The target is ribonuclease VapC from Cytophagales.

Target sequence: MSHYLLDTNICIHFLKGEAQLLEKLDAVSIPTCYISELTIAELTYGVARSAPTRQAANRQNLVKIQQLFAGRTLPIADCFELYGSEKARLRSIGRPVDDFDLLIGCTALAHGLTLATRNTRHFAELQGIRLENWIDDISEIAAPGNV

Starting binder sequence: QSFIELLKKSANVKNFADYMLVKEFLKKELKKALKEGKLKKEEIKKILKSFKKSFLKAVSPKEKKAVKRVAERYVKRALKELR

All structures and outcomes here are computed rather than measured, with each effect judged by comparing predicted interfaces.

## Round 1: position 73

Q: What does Arg73Tyr do in the binder's fourth helix?

A: It is inferior by the score to its parent, the starting design. Arg73 forms a salt bridge with target Asp26, which a neutral tyrosine cannot do. The variant has no reliable predicted placement, so the lost charge pair is only a likely cause.

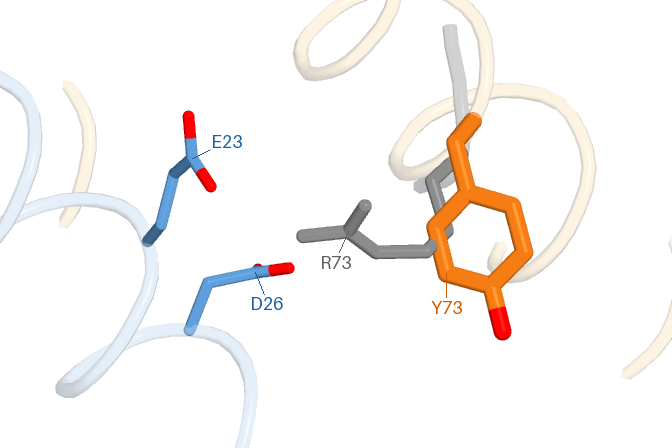
Arg73Tyr, laid onto the parent's pose near target Glu23 and Asp26, with the old side chain gray, the new one orange and target residues blue. These views use one predicted model apiece and draw its polar contacts as dashes; some don't hold up in repeat predictions, and the text doesn't count them.

## Round 2: position 15

Q: How does Asn15Val fare in the loop before the binder's second helix?

A: It is predicted to bind far more weakly. Asn15 only grazes target Asn61 and Lys64, and the variant cannot be placed with confidence. Such light contacts do not explain the loss, though asparagine may help shape the start of the helix.

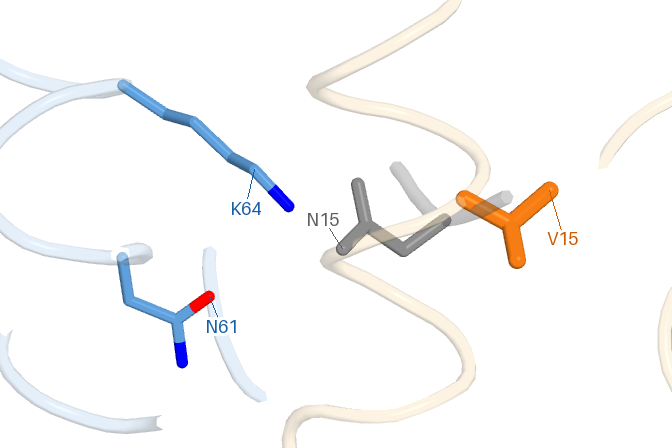
Asn15Val with target Asn61 and Lys64.

## Round 3: position 16

Q: What follows from Phe16Gln in the binder's second helix?

A: The change is expected to help, and the variant becomes the parent. Phe16 lies against target Phe14, Gly17, Glu18, Ala19 and Leu22. Glutamine still rests on Phe14, Gly17 and Leu22 and adds a hydrogen bond to the Phe14 backbone. Where a target helix gives way to a loop, a side chain that both packs and bonds seems to suit better than a ring.

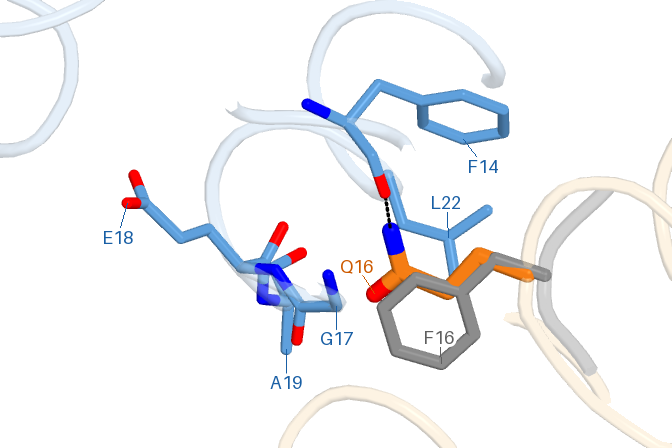
Phe16Gln with target Phe14, Gly17, Glu18, Ala19 and Leu22.

## Round 4: position 16

Q: What about Gln16Val at the same site?

A: Weaker binding is predicted, so glutamine stays. Valine touches target Phe14 and Gly17 but loses the hydrogen bond and the contact with Leu22, probably because it is short and nonpolar. Binder Glu63 also stops packing against target Ala19.

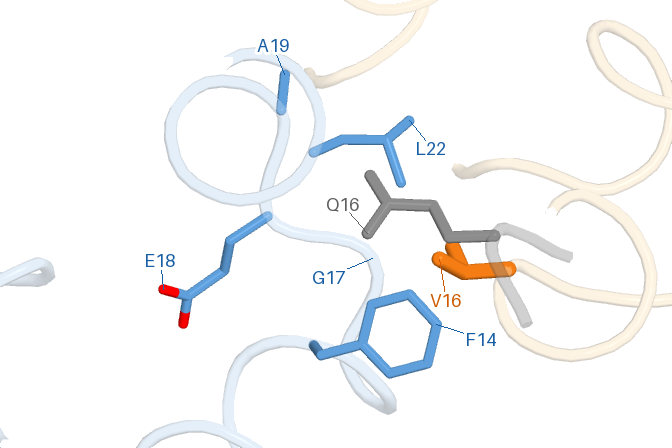
Gln16Val with target Phe14, Gly17, Glu18, Ala19 and Leu22.

## Round 5: position 73

Q: How does Arg73Ile compare with the parent?

A: By the score it is far inferior. Isoleucine cannot recreate the salt bridge to target Asp26, and no dependable binding arrangement emerges. Together with the tyrosine result, this suggests that the site needs arginine's charge and reach.

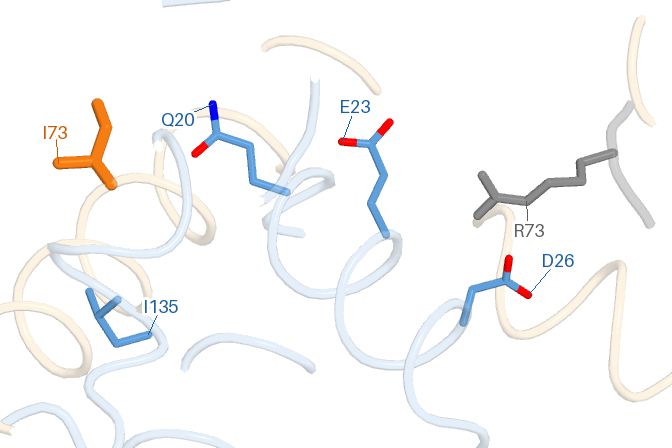
Arg73Ile, laid onto the parent's pose near target Gln20, Glu23, Asp26 and Ile135.

## Round 6: position 21

Q: What is the effect of Leu21Phe in the binder's second helix?

A: It is expected to hurt badly. Leu21 nestles against Lys64, Gln67 and Leu68 on a target helix, whereas the variant's placement is uncertain. A rigid ring may fit that surface poorly despite being hydrophobic too.

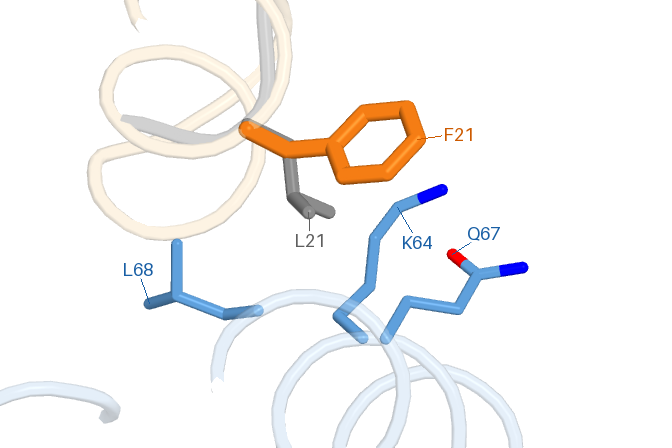
Leu21Phe with target Lys64, Gln67 and Leu68.

## Round 7: position 66

Q: What happens with Ala66Gln in the binder's fourth helix?

A: The variant is predicted to bind more weakly. Ala66 just brushes target Ala19 and Glu23. With glutamine the complex is not confidently modelled, perhaps because there is little room for a longer side chain.

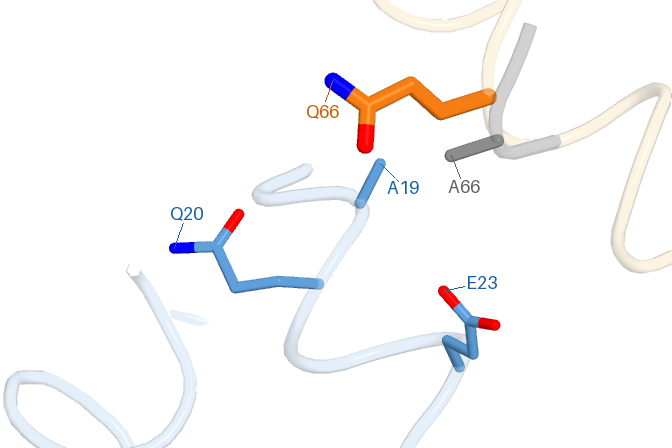
Ala66Gln with target Ala19, Gln20 and Glu23.

## Round 8: position 66

Q: And Ala66Glu?

A: This one is far inferior by the score, again without a trustworthy pose. Glutamate brings similar bulk to glutamine and puts a negative charge where alanine sits near target Glu23. Repulsion added to crowding could explain the larger loss.

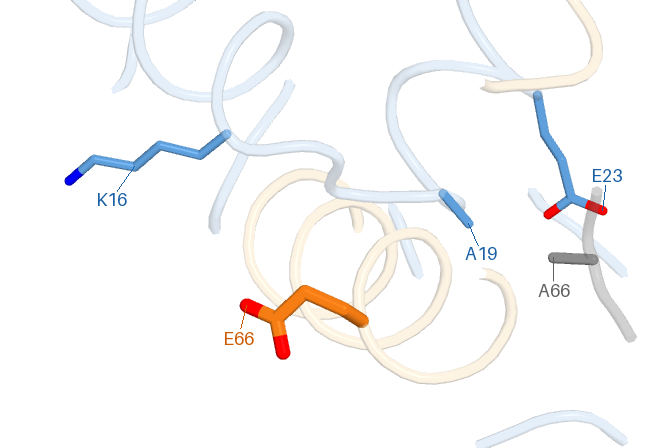
Ala66Glu, laid onto the parent's pose near target Lys16, Ala19 and Glu23.

## Round 9: position 63

Q: Where does Glu63Ile, in the binder's fourth helix, lead?

A: It is expected to hurt. Glu63 lies against target Ala19 and hydrogen-bonds to its backbone, while isoleucine makes no lasting contact.

The interface also rearranges. Binder Tyr19 gains a hydrogen bond to target Asp26, and binder Lys52 gains salt bridges to Glu23 and Asp26. However, binder Arg69 loses its bridge to target Glu23, and binder Val70 leaves target Leu22 and Asp26. The gains apparently do not make up for loosening the fourth helix.

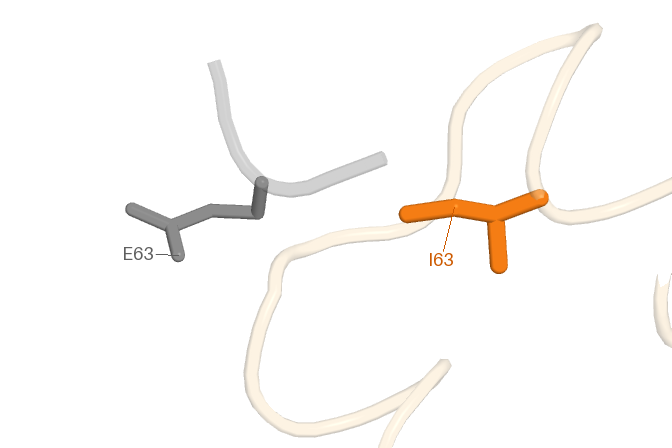
Glu63Ile, with the old binder laid onto the new pose and no target residue close enough to draw.

## Round 10: position 16

Q: How does the binder respond to Gln16Thr?

A: It is predicted to bind more weakly. Threonine keeps the hydrogen bond to the target's Phe14 backbone and the contact with Gly17, but no longer packs against Phe14 or Leu22. Binder Val70 also comes off Leu22. The bond alone seems insufficient, and glutamine's length probably matters too.

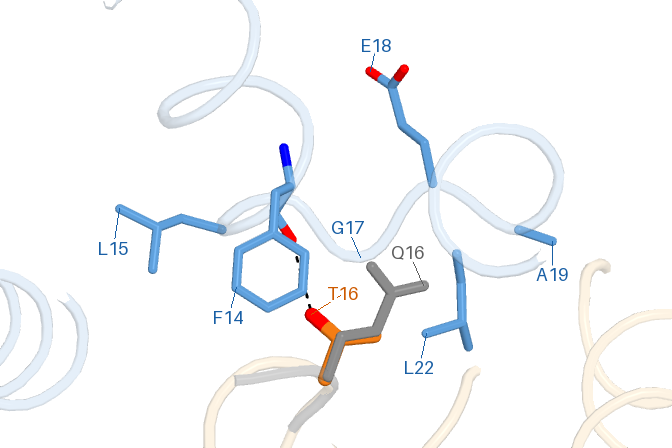
Gln16Thr with target Phe14, Leu15, Gly17, Glu18, Ala19 and Leu22.

## Round 11: position 18

Q: What does Asp18Asn do in the binder's second helix?

A: Much weaker binding is predicted. Asp18 forms a salt bridge with target Lys64, and the variant finds no convincing placement. Asparagine has nearly the same shape without the charge, so the charge is probably what counts.

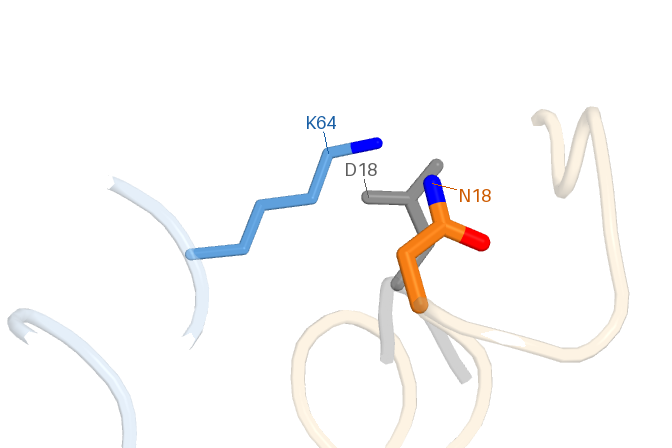
Asp18Asn with target Lys64.

## Round 12: position 63

Q: How does Glu63Gln fare?

A: It is superior by the score and becomes the parent. Glutamine gives up glutamate's hydrogen bond and packing at target Ala19, and only skims Gly17 and Ala19, so the contacts do not explain the gain. Shedding a negative charge near target Glu18 and Glu23 may help, provided the side chain stays long and polar, which isoleucine is not.

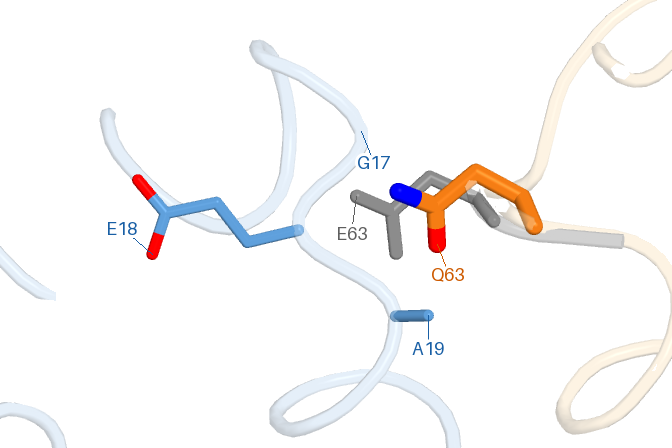
Glu63Gln with target Gly17, Glu18 and Ala19.

## Round 13: position 19

Q: What comes of Tyr19Asp in the binder's second helix?

A: It is expected to hurt greatly. Tyr19 leans on target Leu22, and the variant has no reliable pose. Aspartate offers little surface to a leucine and brings negative charge toward an acidic target helix, and either could be costly.

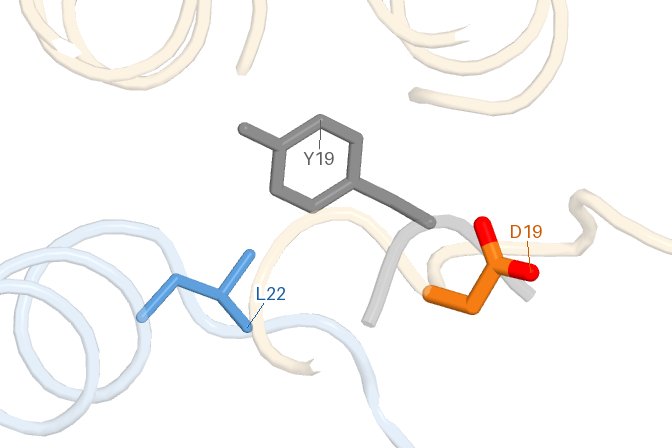
Tyr19Asp with target Leu22.

## Round 14: position 23

Q: What is the outcome of Lys23Leu, further along that binder helix?

A: The variant is far inferior by the score. Lys23 forms a salt bridge with target Asp26, and with leucine the prediction settles on no firm arrangement. Asp26 appears to favor positive partners from both binder helices.

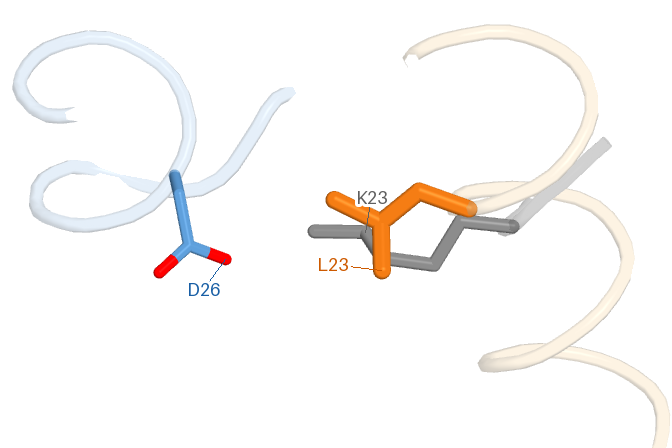
Lys23Leu with target Asp26.

## Round 15: position 17

Q: What does Ala17Ile do in the binder's second helix?

A: It is predicted to bind more tightly and is carried forward as the parent. Alanine packs only against target Lys64. Isoleucine keeps that contact and also reaches Phe14, Leu15 and Leu68, likely filling a hydrophobic hollow between two target helices.

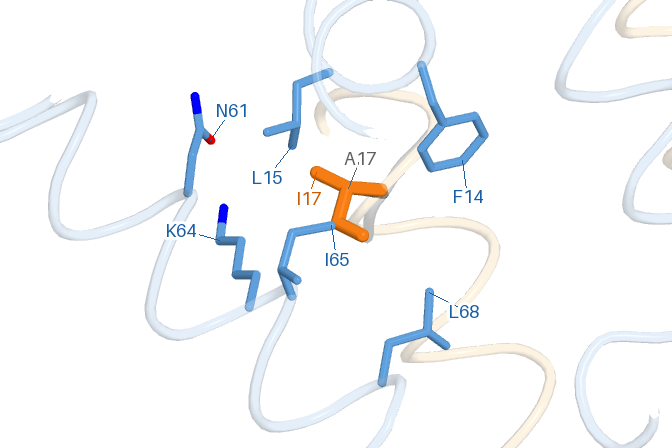
Ala17Ile with target Phe14, Leu15, Asn61, Lys64, Ile65 and Leu68.

## Round 16: position 67

Q: How does Val67Ala, in the binder's fourth helix, compare?

A: It is superior by the score, making it the new parent. Valine and alanine both make only glancing contact with target Leu22, so the contacts offer no explanation. Alanine favors helices more than valine does and may steady this one.

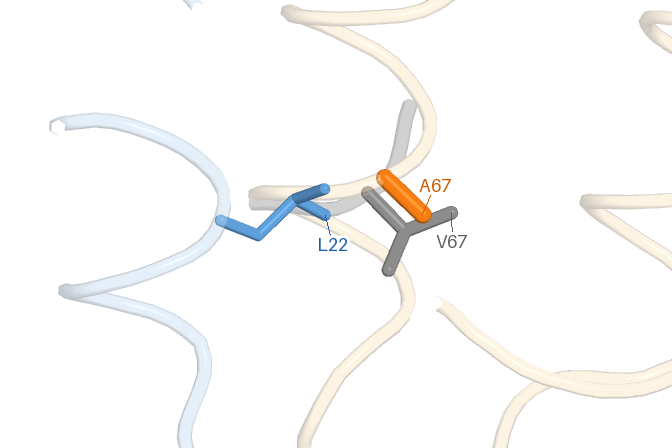
Val67Ala with target Leu22.

## Round 17: position 21

Q: What happens to the binder with Leu21Thr?

A: Far weaker binding is expected. Leucine packs against target Lys64, Gln67 and Leu68, while threonine scarcely reaches Leu68. Binder Gln16 gains a hydrogen bond to the target's Leu15 backbone, and binder Ile17 meets target Asn61. But Gln16 loses its packing on target Gly17 and Leu22, and binder Val70 also leaves Leu22. With phenylalanine faring poorly too, this site seems to need leucine's size and shape.

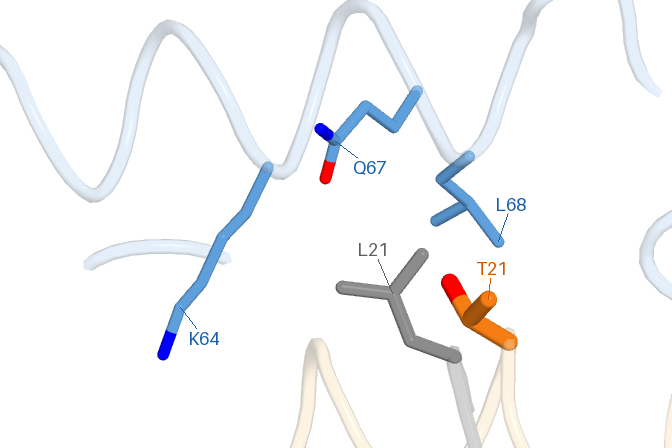
Leu21Thr with target Lys64, Gln67 and Leu68.

## Round 18: position 3

Q: What is the effect of Phe3Tyr in the binder's first helix?

A: The score is essentially unchanged, and the parent stays. Neither ring holds a contact with the target, so the added hydroxyl probably has little to act on.

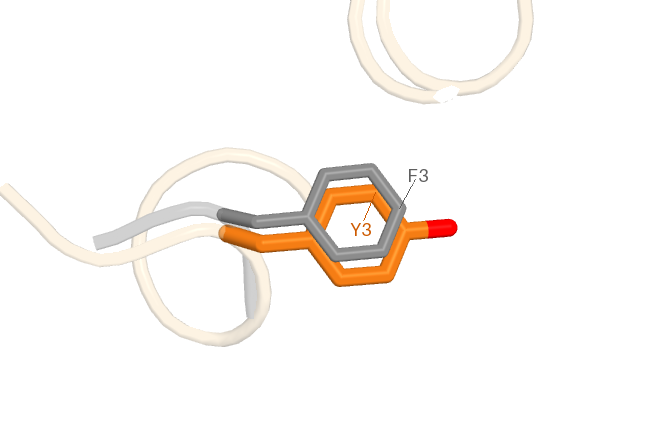
Phe3Tyr, with no target residue close enough to draw.

## The resulting design

The best design is the round 16 variant, which carries Phe16Gln, Ala17Ile, Glu63Gln and Val67Ala. It is far superior to the start by the score, and its interface is confidently predicted.

Final binder sequence: QSFIELLKKSANVKNQIDYMLVKEFLKKELKKALKEGKLKKEEIKKILKSFKKSFLKAVSPKQKKAAKRVAERYVKRALKELR

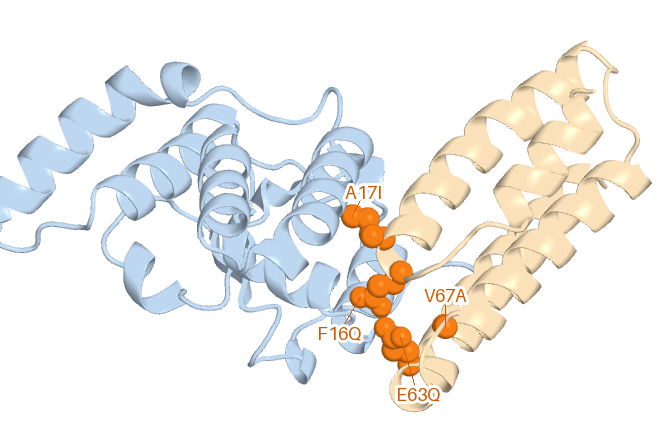
The whole final complex, with the target pale blue, the binder pale orange and side chains that differ from the start as orange spheres.

## What the target wants

The predictions favor well-fitted hydrophobic packing from the binder's second helix. Binder Ile17 reaches target Phe14, Leu15 and Leu68, binder Leu21 fits against target Lys64, Gln67 and Leu68, and binder Tyr19 covers target Leu22. Binder Met20, Phe55 and Val70 add further packing, though no round tests them.

They also favor complementary charges: binder Asp18 opposite target Lys64, and binder Lys23 and Arg73 opposite target Asp26. Binder Arg69, also untested, pairs with target Glu23.

Beside the target's loop, long, neutral, polar side chains do best. In the final model, binder Gln16 hydrogen-bonds to the backbone of target Phe14 and Glu18, and binder Gln63 to that of Gly17. Alanine is preferred at binder positions 66 and 67, and asparagine over valine at 15.

The predictions argue against removing the tested salt bridges, putting acidic residues at binder positions 19 or 66, using branched valine, threonine or isoleucine where the glutamines sit, and making position 21 either bulkier or smaller than leucine.